Researcher: The target is an S-protein homolog from Turnera subulata, and the site lies mostly on its beta strands. The binder is a 119-residue nanobody, numbered sequentially rather than by an antibody scheme.

Target: MTAAQVAQPEDANPNFLILAPMKVYVENGLENNSEFTIHCKSADDDLGVHVIKGGEKYEWRFRVNFLGTTLYFCGVSTKHGSGVYDLYDAPRDLTGMNGVVGWRYGPDY

Starting binder: EVQLVESGGGLVQPGGSLRLSCAASGFISDFSVLSWVRQAPGKGLEWVSYIIVSSGTINYADSVKGRFTISRDNSKNTLYLQMNSLRAEDTASYYCARLDFFDKDGDVWGQGTLVTVSS

Folding the sequences together gives this model.
């Protein structure tokens, strides 16, 4: 099981502001309406444990820190296994102005 | 319970090198992230580098790519940060941290080790 990044529909690359609001989401792509549990953290925030039903998503919003180094890790757990993922990394992800990073958790395809 | 102890900080000239160590006591699960985080005087926390234990994924902040190398010796339960080509802006307290997402132990931080890069 792995998280795979979802392509965003934004095809423009406008200027961005380091303090602009960001959104990250994780879709539940597991088969048979299976749930996953997700727990995301940054250096400053613990977002708590959430159970996400099949076909639904978990999302959160934040602003990148002044240094441009904001980082969120998420642990994802199911009945069949667990993983830890770096679902936001400002140097990697703060490259455009769409402000949205999407992931899908499910079987490797 | 996991405890982390950093060592290896000190005063070094620009262009120099240091190797930081972080000795862990206790079990590091596959659901852990092992990381180095730094804080320059009067500034916020900045992630420097991390390893996601389960996948072996390693990443670096752009400010240190090509100069710093994170590594782990599982037999010694120790995390390392090799810092080369040091610059004045690398001056900070460096912390070792372990995040764990699925048990009651929570997150563990070391007390930090000071690195000063100065002529």
């Amino acid at each position: 099981m792995t998280a795979a990044q979802v392509a965003q529909p934004e095809d423009a690359n406008p200027n961005f502001l380091i303090l602009a609001p960001m959104k990250v989401y994780v879709e539940n792509g597991l088969e048979n309406n299976s749930e996953f549990t997700i727990h995301c953290k940054s250096a400053d925030d613990d977002l708590g444990v959430h159970v996400i039903k099949g076909g639904e998503k978990y999302e959160w919003r934040f602003r990148v820190n002044f240094l441009g180094t904001t980082l969120y890790f998420c642990g994802v757990s199911t009945k069949h296994g667990s993983g830890v993922y770096d679902l936001y990394d400002a140097p990697r992800d703060l490259t455009g102005m769409n402000g949205v990073v999407g992931w899908r958790y499910g079987p490797d395809y | 319970e996991v405890q982390l102890v950093e060592s290896g900080g000190g005063l070094v000239q620009p262009g120099g090198s240091l190797r930081l160590s972080c000795a862990a006591s206790g079990f590091i699960s596959d659901f852990s992230v092992l990381s180095w985080v730094r804080q320059a005087p009067g500034k916020g926390l900045e992630w420097v580098s991390y390893i996601i234990v389960s996948s072996g994924t390693i990443n670096y902040a752009d400010s240190v790519k090509g100069r710093f190398t994170i590594s782990r010796d599982n037999s010694k339960n120790t995390l390392y940060l090799q810092m080369n080509s040091l610059r004045a802006e690398d001056t900070a307290s460096y912390y070792c941290a372990r995040l764990d997402f699925f048990d009651k132990d929570g997150d563990v931080w070391g007390q930090g080790t000071l690195v000063t890069v100065s002529s």

Modeller: All structures and binding outcomes here come from computation, not measurement. Binder V33 in CDR1, Y50 and I52 in CDR2, and L99 and F101 in CDR3 gather around target F73, with polar contacts nearby. Each mutant is compared with the parent sequence, meaning the best design so far.

Researcher: Binder Y50 rests against target L71, F73 and D86, and hydrogen-bonds to D86. Should we expect Y50D to improve binding?

Modeller: No, expect a steep decline. The mutant has no reliable predicted placement. Aspartate probably strips cover from a hydrophobic patch while bringing negative charge near target D86.

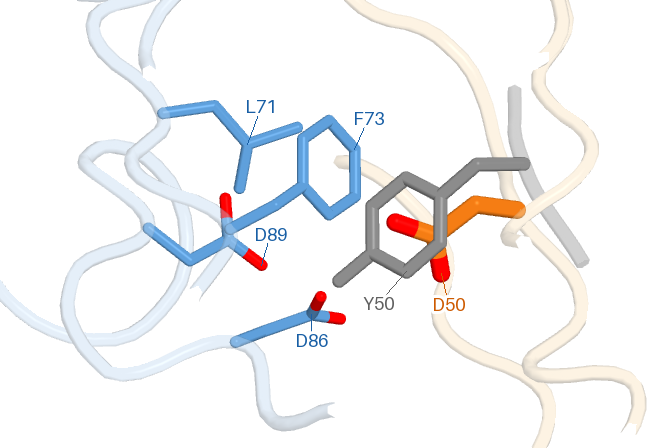
Y50D, with the old side chain gray, the new one orange, and target L71, F73, D86 and D89 blue. These views use one predicted model apiece and draw its polar contacts as dashes; a bond that most other predictions lack is treated as absent in the text.

Researcher: Binder F31 touches target S82, and binder L99 touches target F73. Agree or disagree: F31Y with L99T is predicted to beat the parent sequence?

Modeller: Disagree; predicted binding is worse. Y31 still meets target S82, but T99 leaves target F73 and only grazes K41. The shorter threonine may thin the hydrophobic packing, though neither swap is isolated.

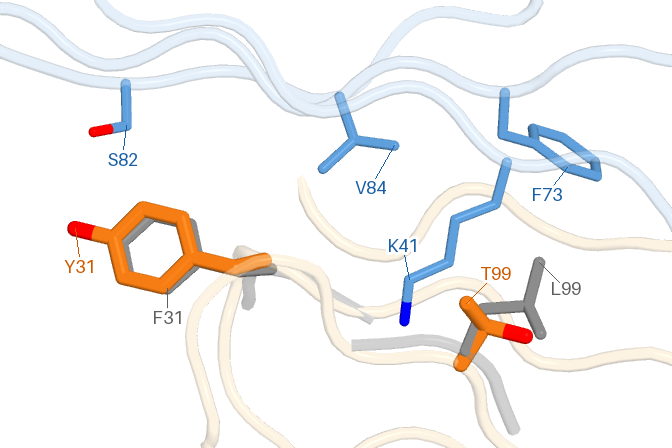
F31Y and L99T with target K41, F73, S82 and V84.

Researcher: Binder F101 lies across target H39, K41, F73, C74, G75 and V84. How would you describe the impact of F101M?

Modeller: Negligible, by prediction. Methionine keeps most of those partners, trading target H39 for C40. A flexible hydrophobic chain can apparently stand in for the ring.

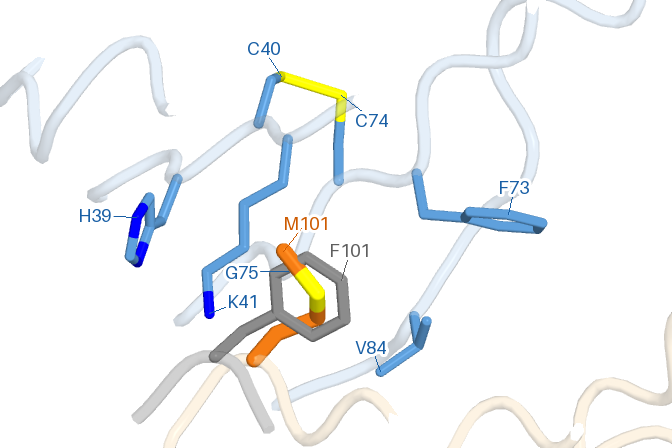
F101M with target H39, C40, K41, F73, C74, G75 and V84.

Researcher: Binder D107 forms a salt bridge with target K41. Say we engineer in D107Q: gain, loss or no real change?

Modeller: A large predicted loss, with no dependable binding arrangement. Glutamine is neutral, so the missing charge pair is a likely cause.

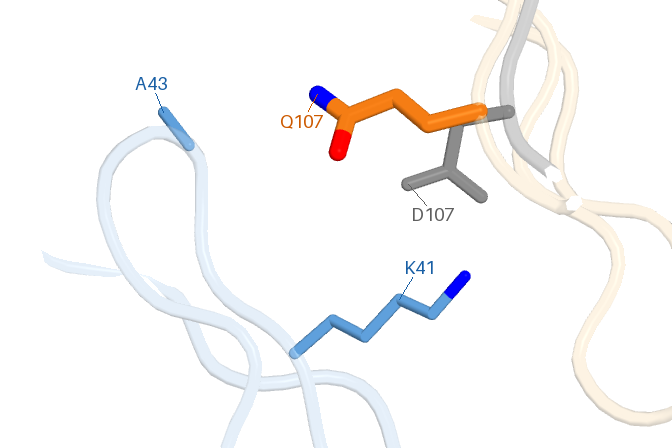
D107Q with target K41 and A43.

Researcher: If we replace that same partner of target K41 using D107N, should we expect improvement?

Modeller: No, expect a decline. N107 hydrogen-bonds to target K41, which seems a poor substitute for the salt bridge. Keeping aspartate's length may explain why it costs less than glutamine.

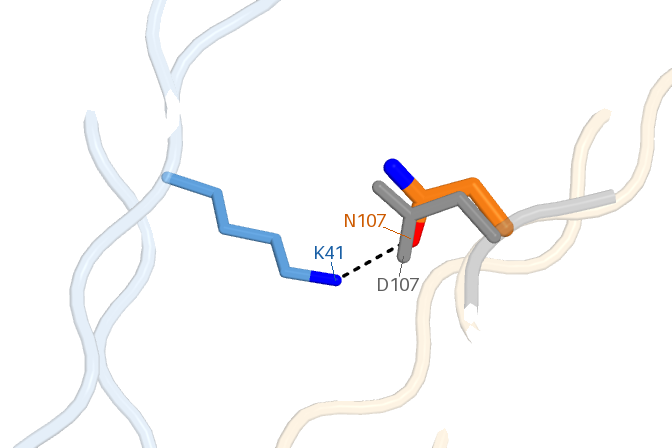
D107N with target K41.

Researcher: Binder N59 hydrogen-bonds to target D89, while binder D107 pairs with target K41. Agree or disagree: N59Q plus D107N improves predicted binding?

Modeller: Disagree; it is predicted to weaken. Q59 only brushes target D86 and D89, and N107 again makes a hydrogen bond in place of the salt bridge. D107N is harmful alone, so the part N59Q plays is unclear.

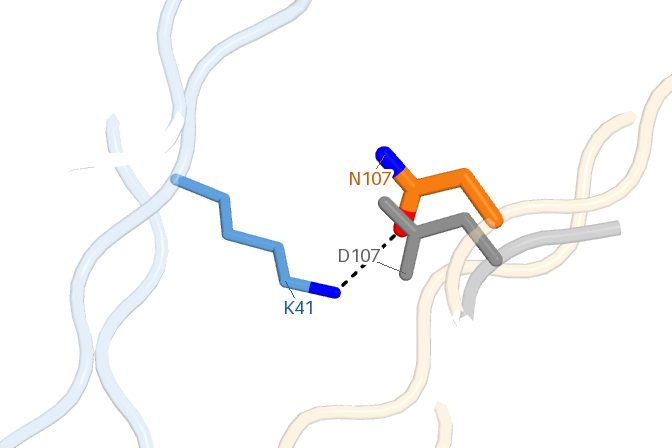
The D107N swap of this pair, with target K41.

Researcher: Binder K104, in CDR3, has no consistent contact with the target. What impact does K104T have?

Modeller: Essentially none is predicted. Threonine finds no lasting partner either, suggesting this position contributes little. The parent sequence is still the starting one.

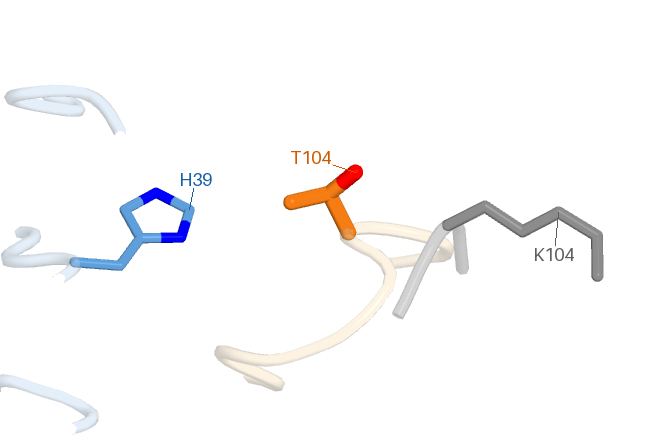
K104T with target H39.

Researcher: Binder F31 leans on target S82. With F31L, is it gain, loss or no real change?

Modeller: A predicted gain, and F31L joins the parent sequence. Leucine keeps target S82 and also reaches V84. Its smaller, branched side chain may fit this strand more closely than a ring.

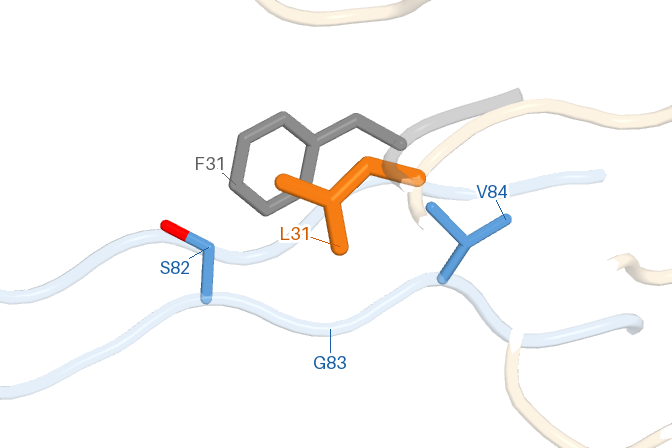
F31L with target S82, G83 and V84.

Researcher: Binder F101 covers the patch around target F73, G75 and V84, and now has a backbone hydrogen bond to target H39. Should we expect F101E to help?

Modeller: No, expect a severe decline. No trustworthy docked structure emerges. Since methionine is tolerated, the likely problem is burying a charge against a largely nonpolar surface.

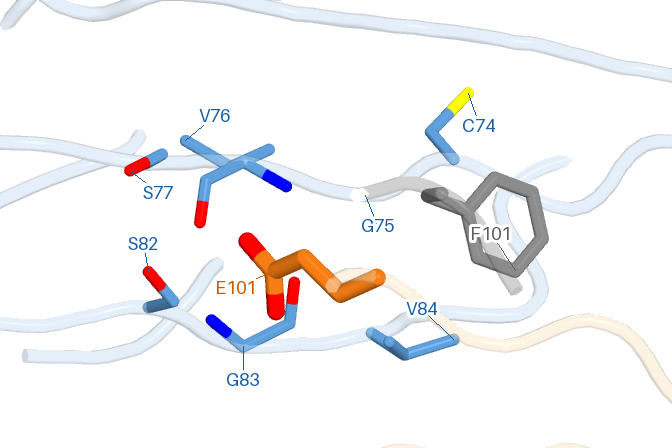
F101E laid onto the earlier design's pose, with target C74, G75, V76 and V84.

Researcher: Binder D100 makes a backbone hydrogen bond to target K41. Agree or disagree: D100E is predicted to outdo the parent sequence?

Modeller: Agree, modelled binding is better, and the swap is kept. The backbone bond persists, while binder F102 gains contact with target T37 and H39. CDR3 may settle differently, but the glutamate's own contacts don't explain the gain.

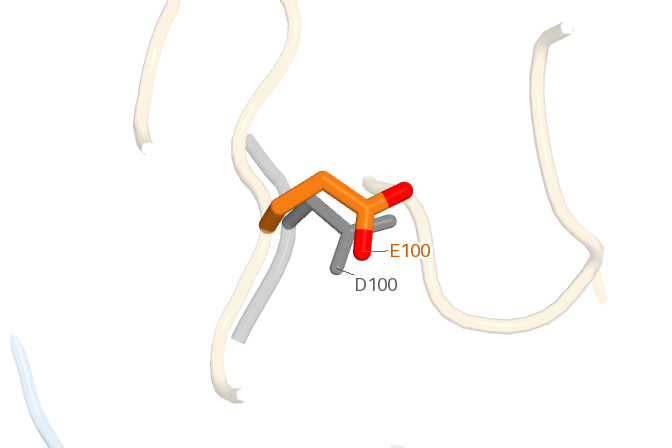
D100E, with no target residue close enough to be drawn.

Researcher: Binder F101 still spans the patch around target F73 and bonds through its backbone to target H39. How would you describe the effect of F101Y?

Modeller: Most likely negligible, the prediction says, so F101 stays. Tyrosine covers the same residues, and the backbone bond to target H39 passes to binder F102. The preserved ring probably does the same job.

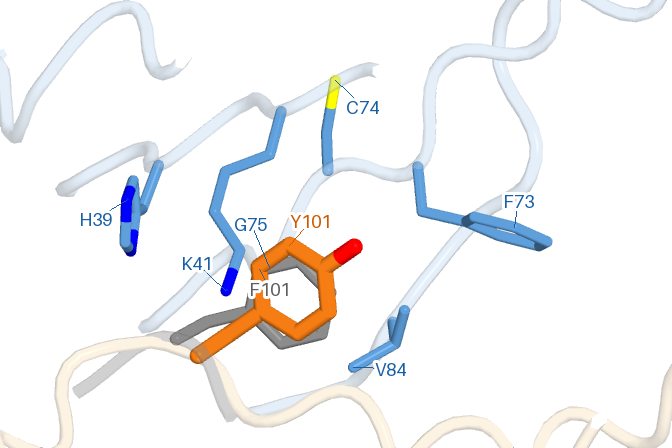
F101Y with target H39, K41, F73, C74, G75 and V84.

Researcher: Binder F102 sits against target T37, H39, G75, V76 and S77. Say we make F102T: gain, loss or neither?

Modeller: A predicted loss. T102 holds no stable contact, and neighbouring F101 loses touch with target H39. Threonine is probably too small to span these strands.

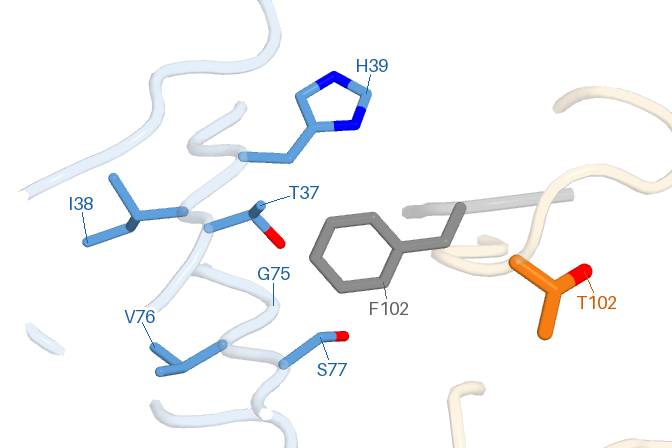
F102T with target T37, I38, H39, G75, V76 and S77.

Researcher: Take binder F102 on those strands and binder D107, paired with target K41. Should we expect improvement from F102H with D107F?

Modeller: No, expect a sharp decline. H102 has no regular partner, and F107 meets target S42, A43 and F73 but forms no salt bridge. Both the more polar ring at 102 and the lost charge plausibly contribute.

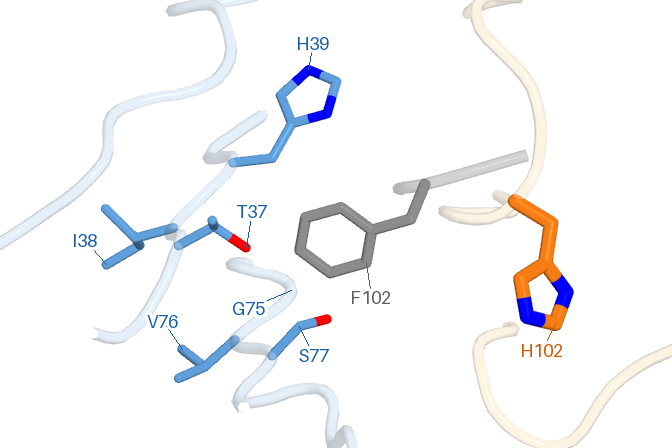
F102H with target T37, I38, H39, G75, V76 and S77.

Researcher: Binder I52 nestles against target F73, V84, Y85 and D86. Agree or disagree: I52K gives stronger predicted binding?

Modeller: Disagree; it is predicted to be far weaker. K52 makes a salt bridge with target D86 but gives up isoleucine's packing. The charge pair apparently cannot repay that hydrophobic loss.

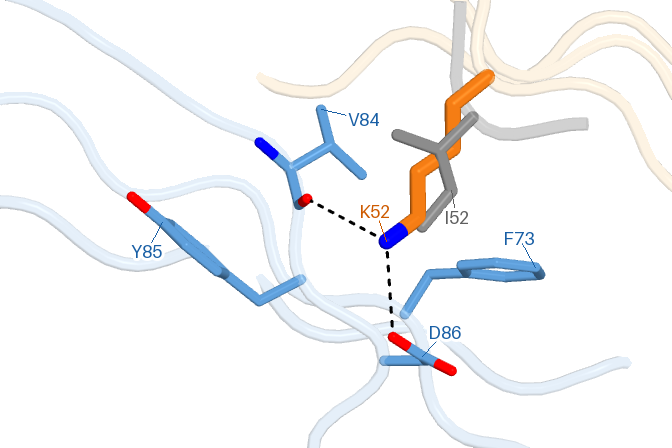
I52K with target F73, V84, Y85 and D86.

Researcher: Binder L31 touches target S82, G83 and V84, and binder V33 touches target F73. What is the impact of L31Y with V33L?

Modeller: Negative, by prediction. Y31 keeps only target S82. L33 still meets target F73, but binder I52 and L99 no longer do. Extra bulk may disturb the fit, though either swap could be responsible.

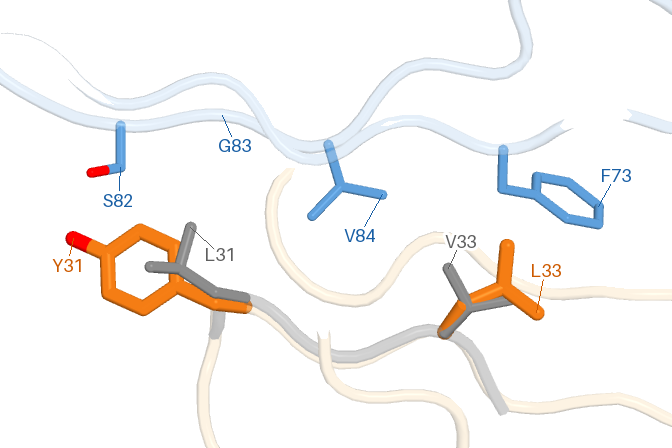
L31Y and V33L with target F73, S82, G83 and V84.

Researcher: Back to binder I52, against target F73, V84, Y85 and D86. Is I52Y a gain, a loss or no real change?

Modeller: A large computed loss. Tyrosine keeps target F73 and V84 and bonds to the D86 backbone, but leaves Y85. Binder Y50 also stops packing against target D86, and binder N59 loses its bond to target D89. The ring may be too bulky for its surroundings.

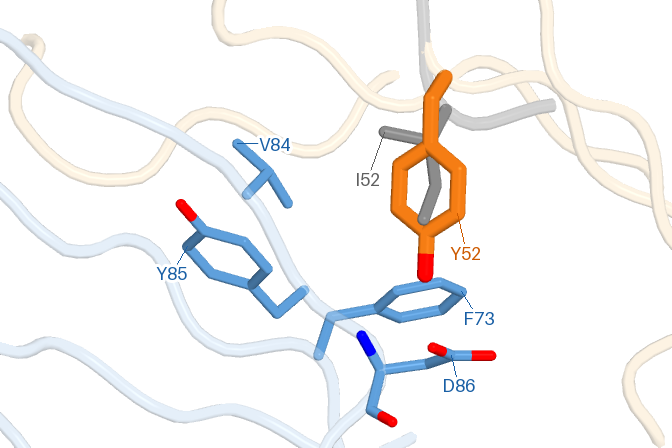
I52Y with target F73, V84, Y85 and D86.

Researcher: Binder Y50 covers target L71 and F73 and bonds to D86. If we introduce Y50K, should we expect improvement?

Modeller: No, expect a major decline. Lysine retains target L71 and forms a salt bridge with D86, but loses F73. As with aspartate here, charge seems unable to replace the aromatic ring.

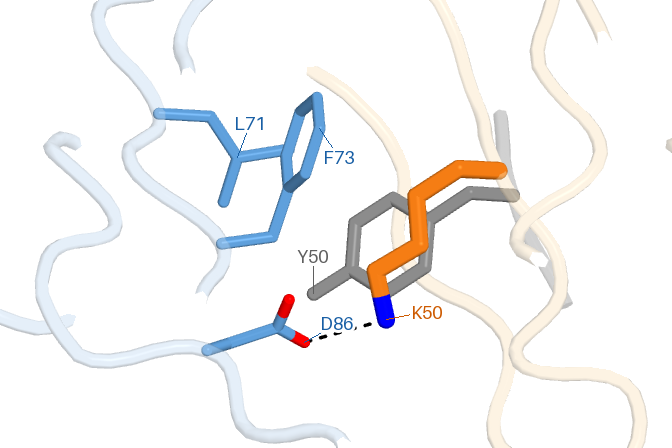
Y50K with target L71, F73 and D86.

Researcher: Binder D30 has no persistent target contact, and binder L99 touches target F73. Agree or disagree: D30H with L99M is predicted to surpass the parent sequence?

Modeller: Agree, predicted binding improves, and both swaps carry forward. H30 hydrogen-bonds to the backbone of target S82, and M99 reaches target K41 as well as F73. Binder S54 also engages target G83 and V84, while framework contacts with target A43 and P91 drop away. The new bond or methionine's reach could be helping; their shares cannot be separated.

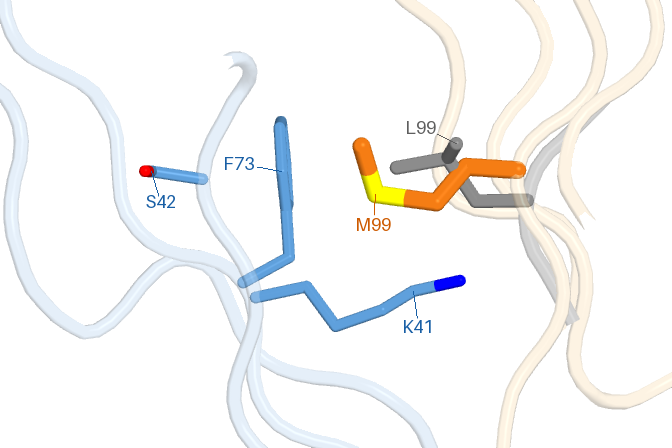
L99M with target K41, S42 and F73.

Researcher: Binder F101 covers the patch around target F73, and binder F102 now spreads over target T37 to H39, V49 and G75 to S77. How would you describe the impact of F101A with F102E?

Modeller: Strongly negative, by prediction, and the binder cannot be placed with any certainty. Removing both rings probably takes away much of CDR3's hydrophobic surface.

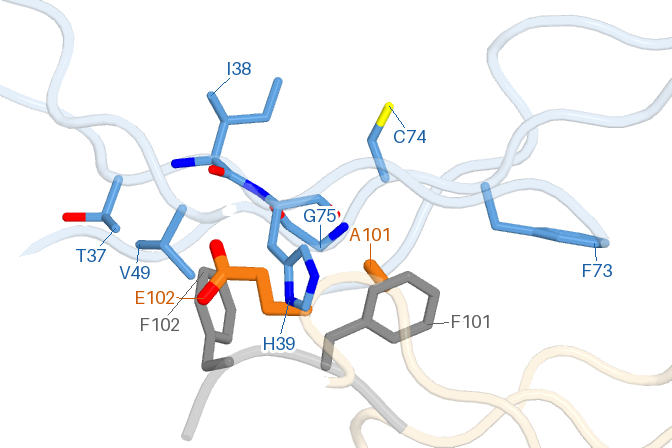
F101A and F102E laid onto the earlier design's pose, with target T37, H39, V49, F73 and G75.

Researcher: Which design comes out best overall?

Modeller: The one carrying D30H, F31L, L99M and D100E. It is predicted to bind far better than the start, with a confidently modelled interface.

Final binder: EVQLVESGGGLVQPGGSLRLSCAASGFISHLSVLSWVRQAPGKGLEWVSYIIVSSGTINYADSVKGRFTISRDNSKNTLYLQMNSLRAEDTASYYCARMEFFDKDGDVWGQGTLVTVSS

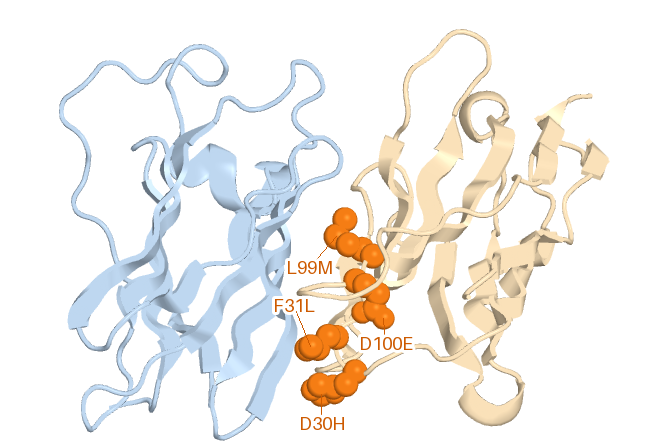
The whole final complex, with the target pale blue, the binder pale orange and side chains that differ from the start as orange spheres.

Researcher: What does this target want from a binder?

Modeller: The predictions favor well-fitted hydrophobic cover over target F73, V84 and the adjoining strands. On the binder, that means tyrosine at 50, compact isoleucine at 52 and phenylalanine at 102. Position 101 takes a large, mostly nonpolar side chain, with phenylalanine, tyrosine and methionine about equal. Around that core, they favor leucine at 31, aspartate at 107 to pair with target K41, glutamate at 100 for less obvious reasons, and histidine at 30 together with methionine at 99.

They argue against charges at binder positions 50, 52 and 101, even where a new salt bridge forms, and against a bulky ring at 52, a small polar residue at 102 or a neutral one at 107.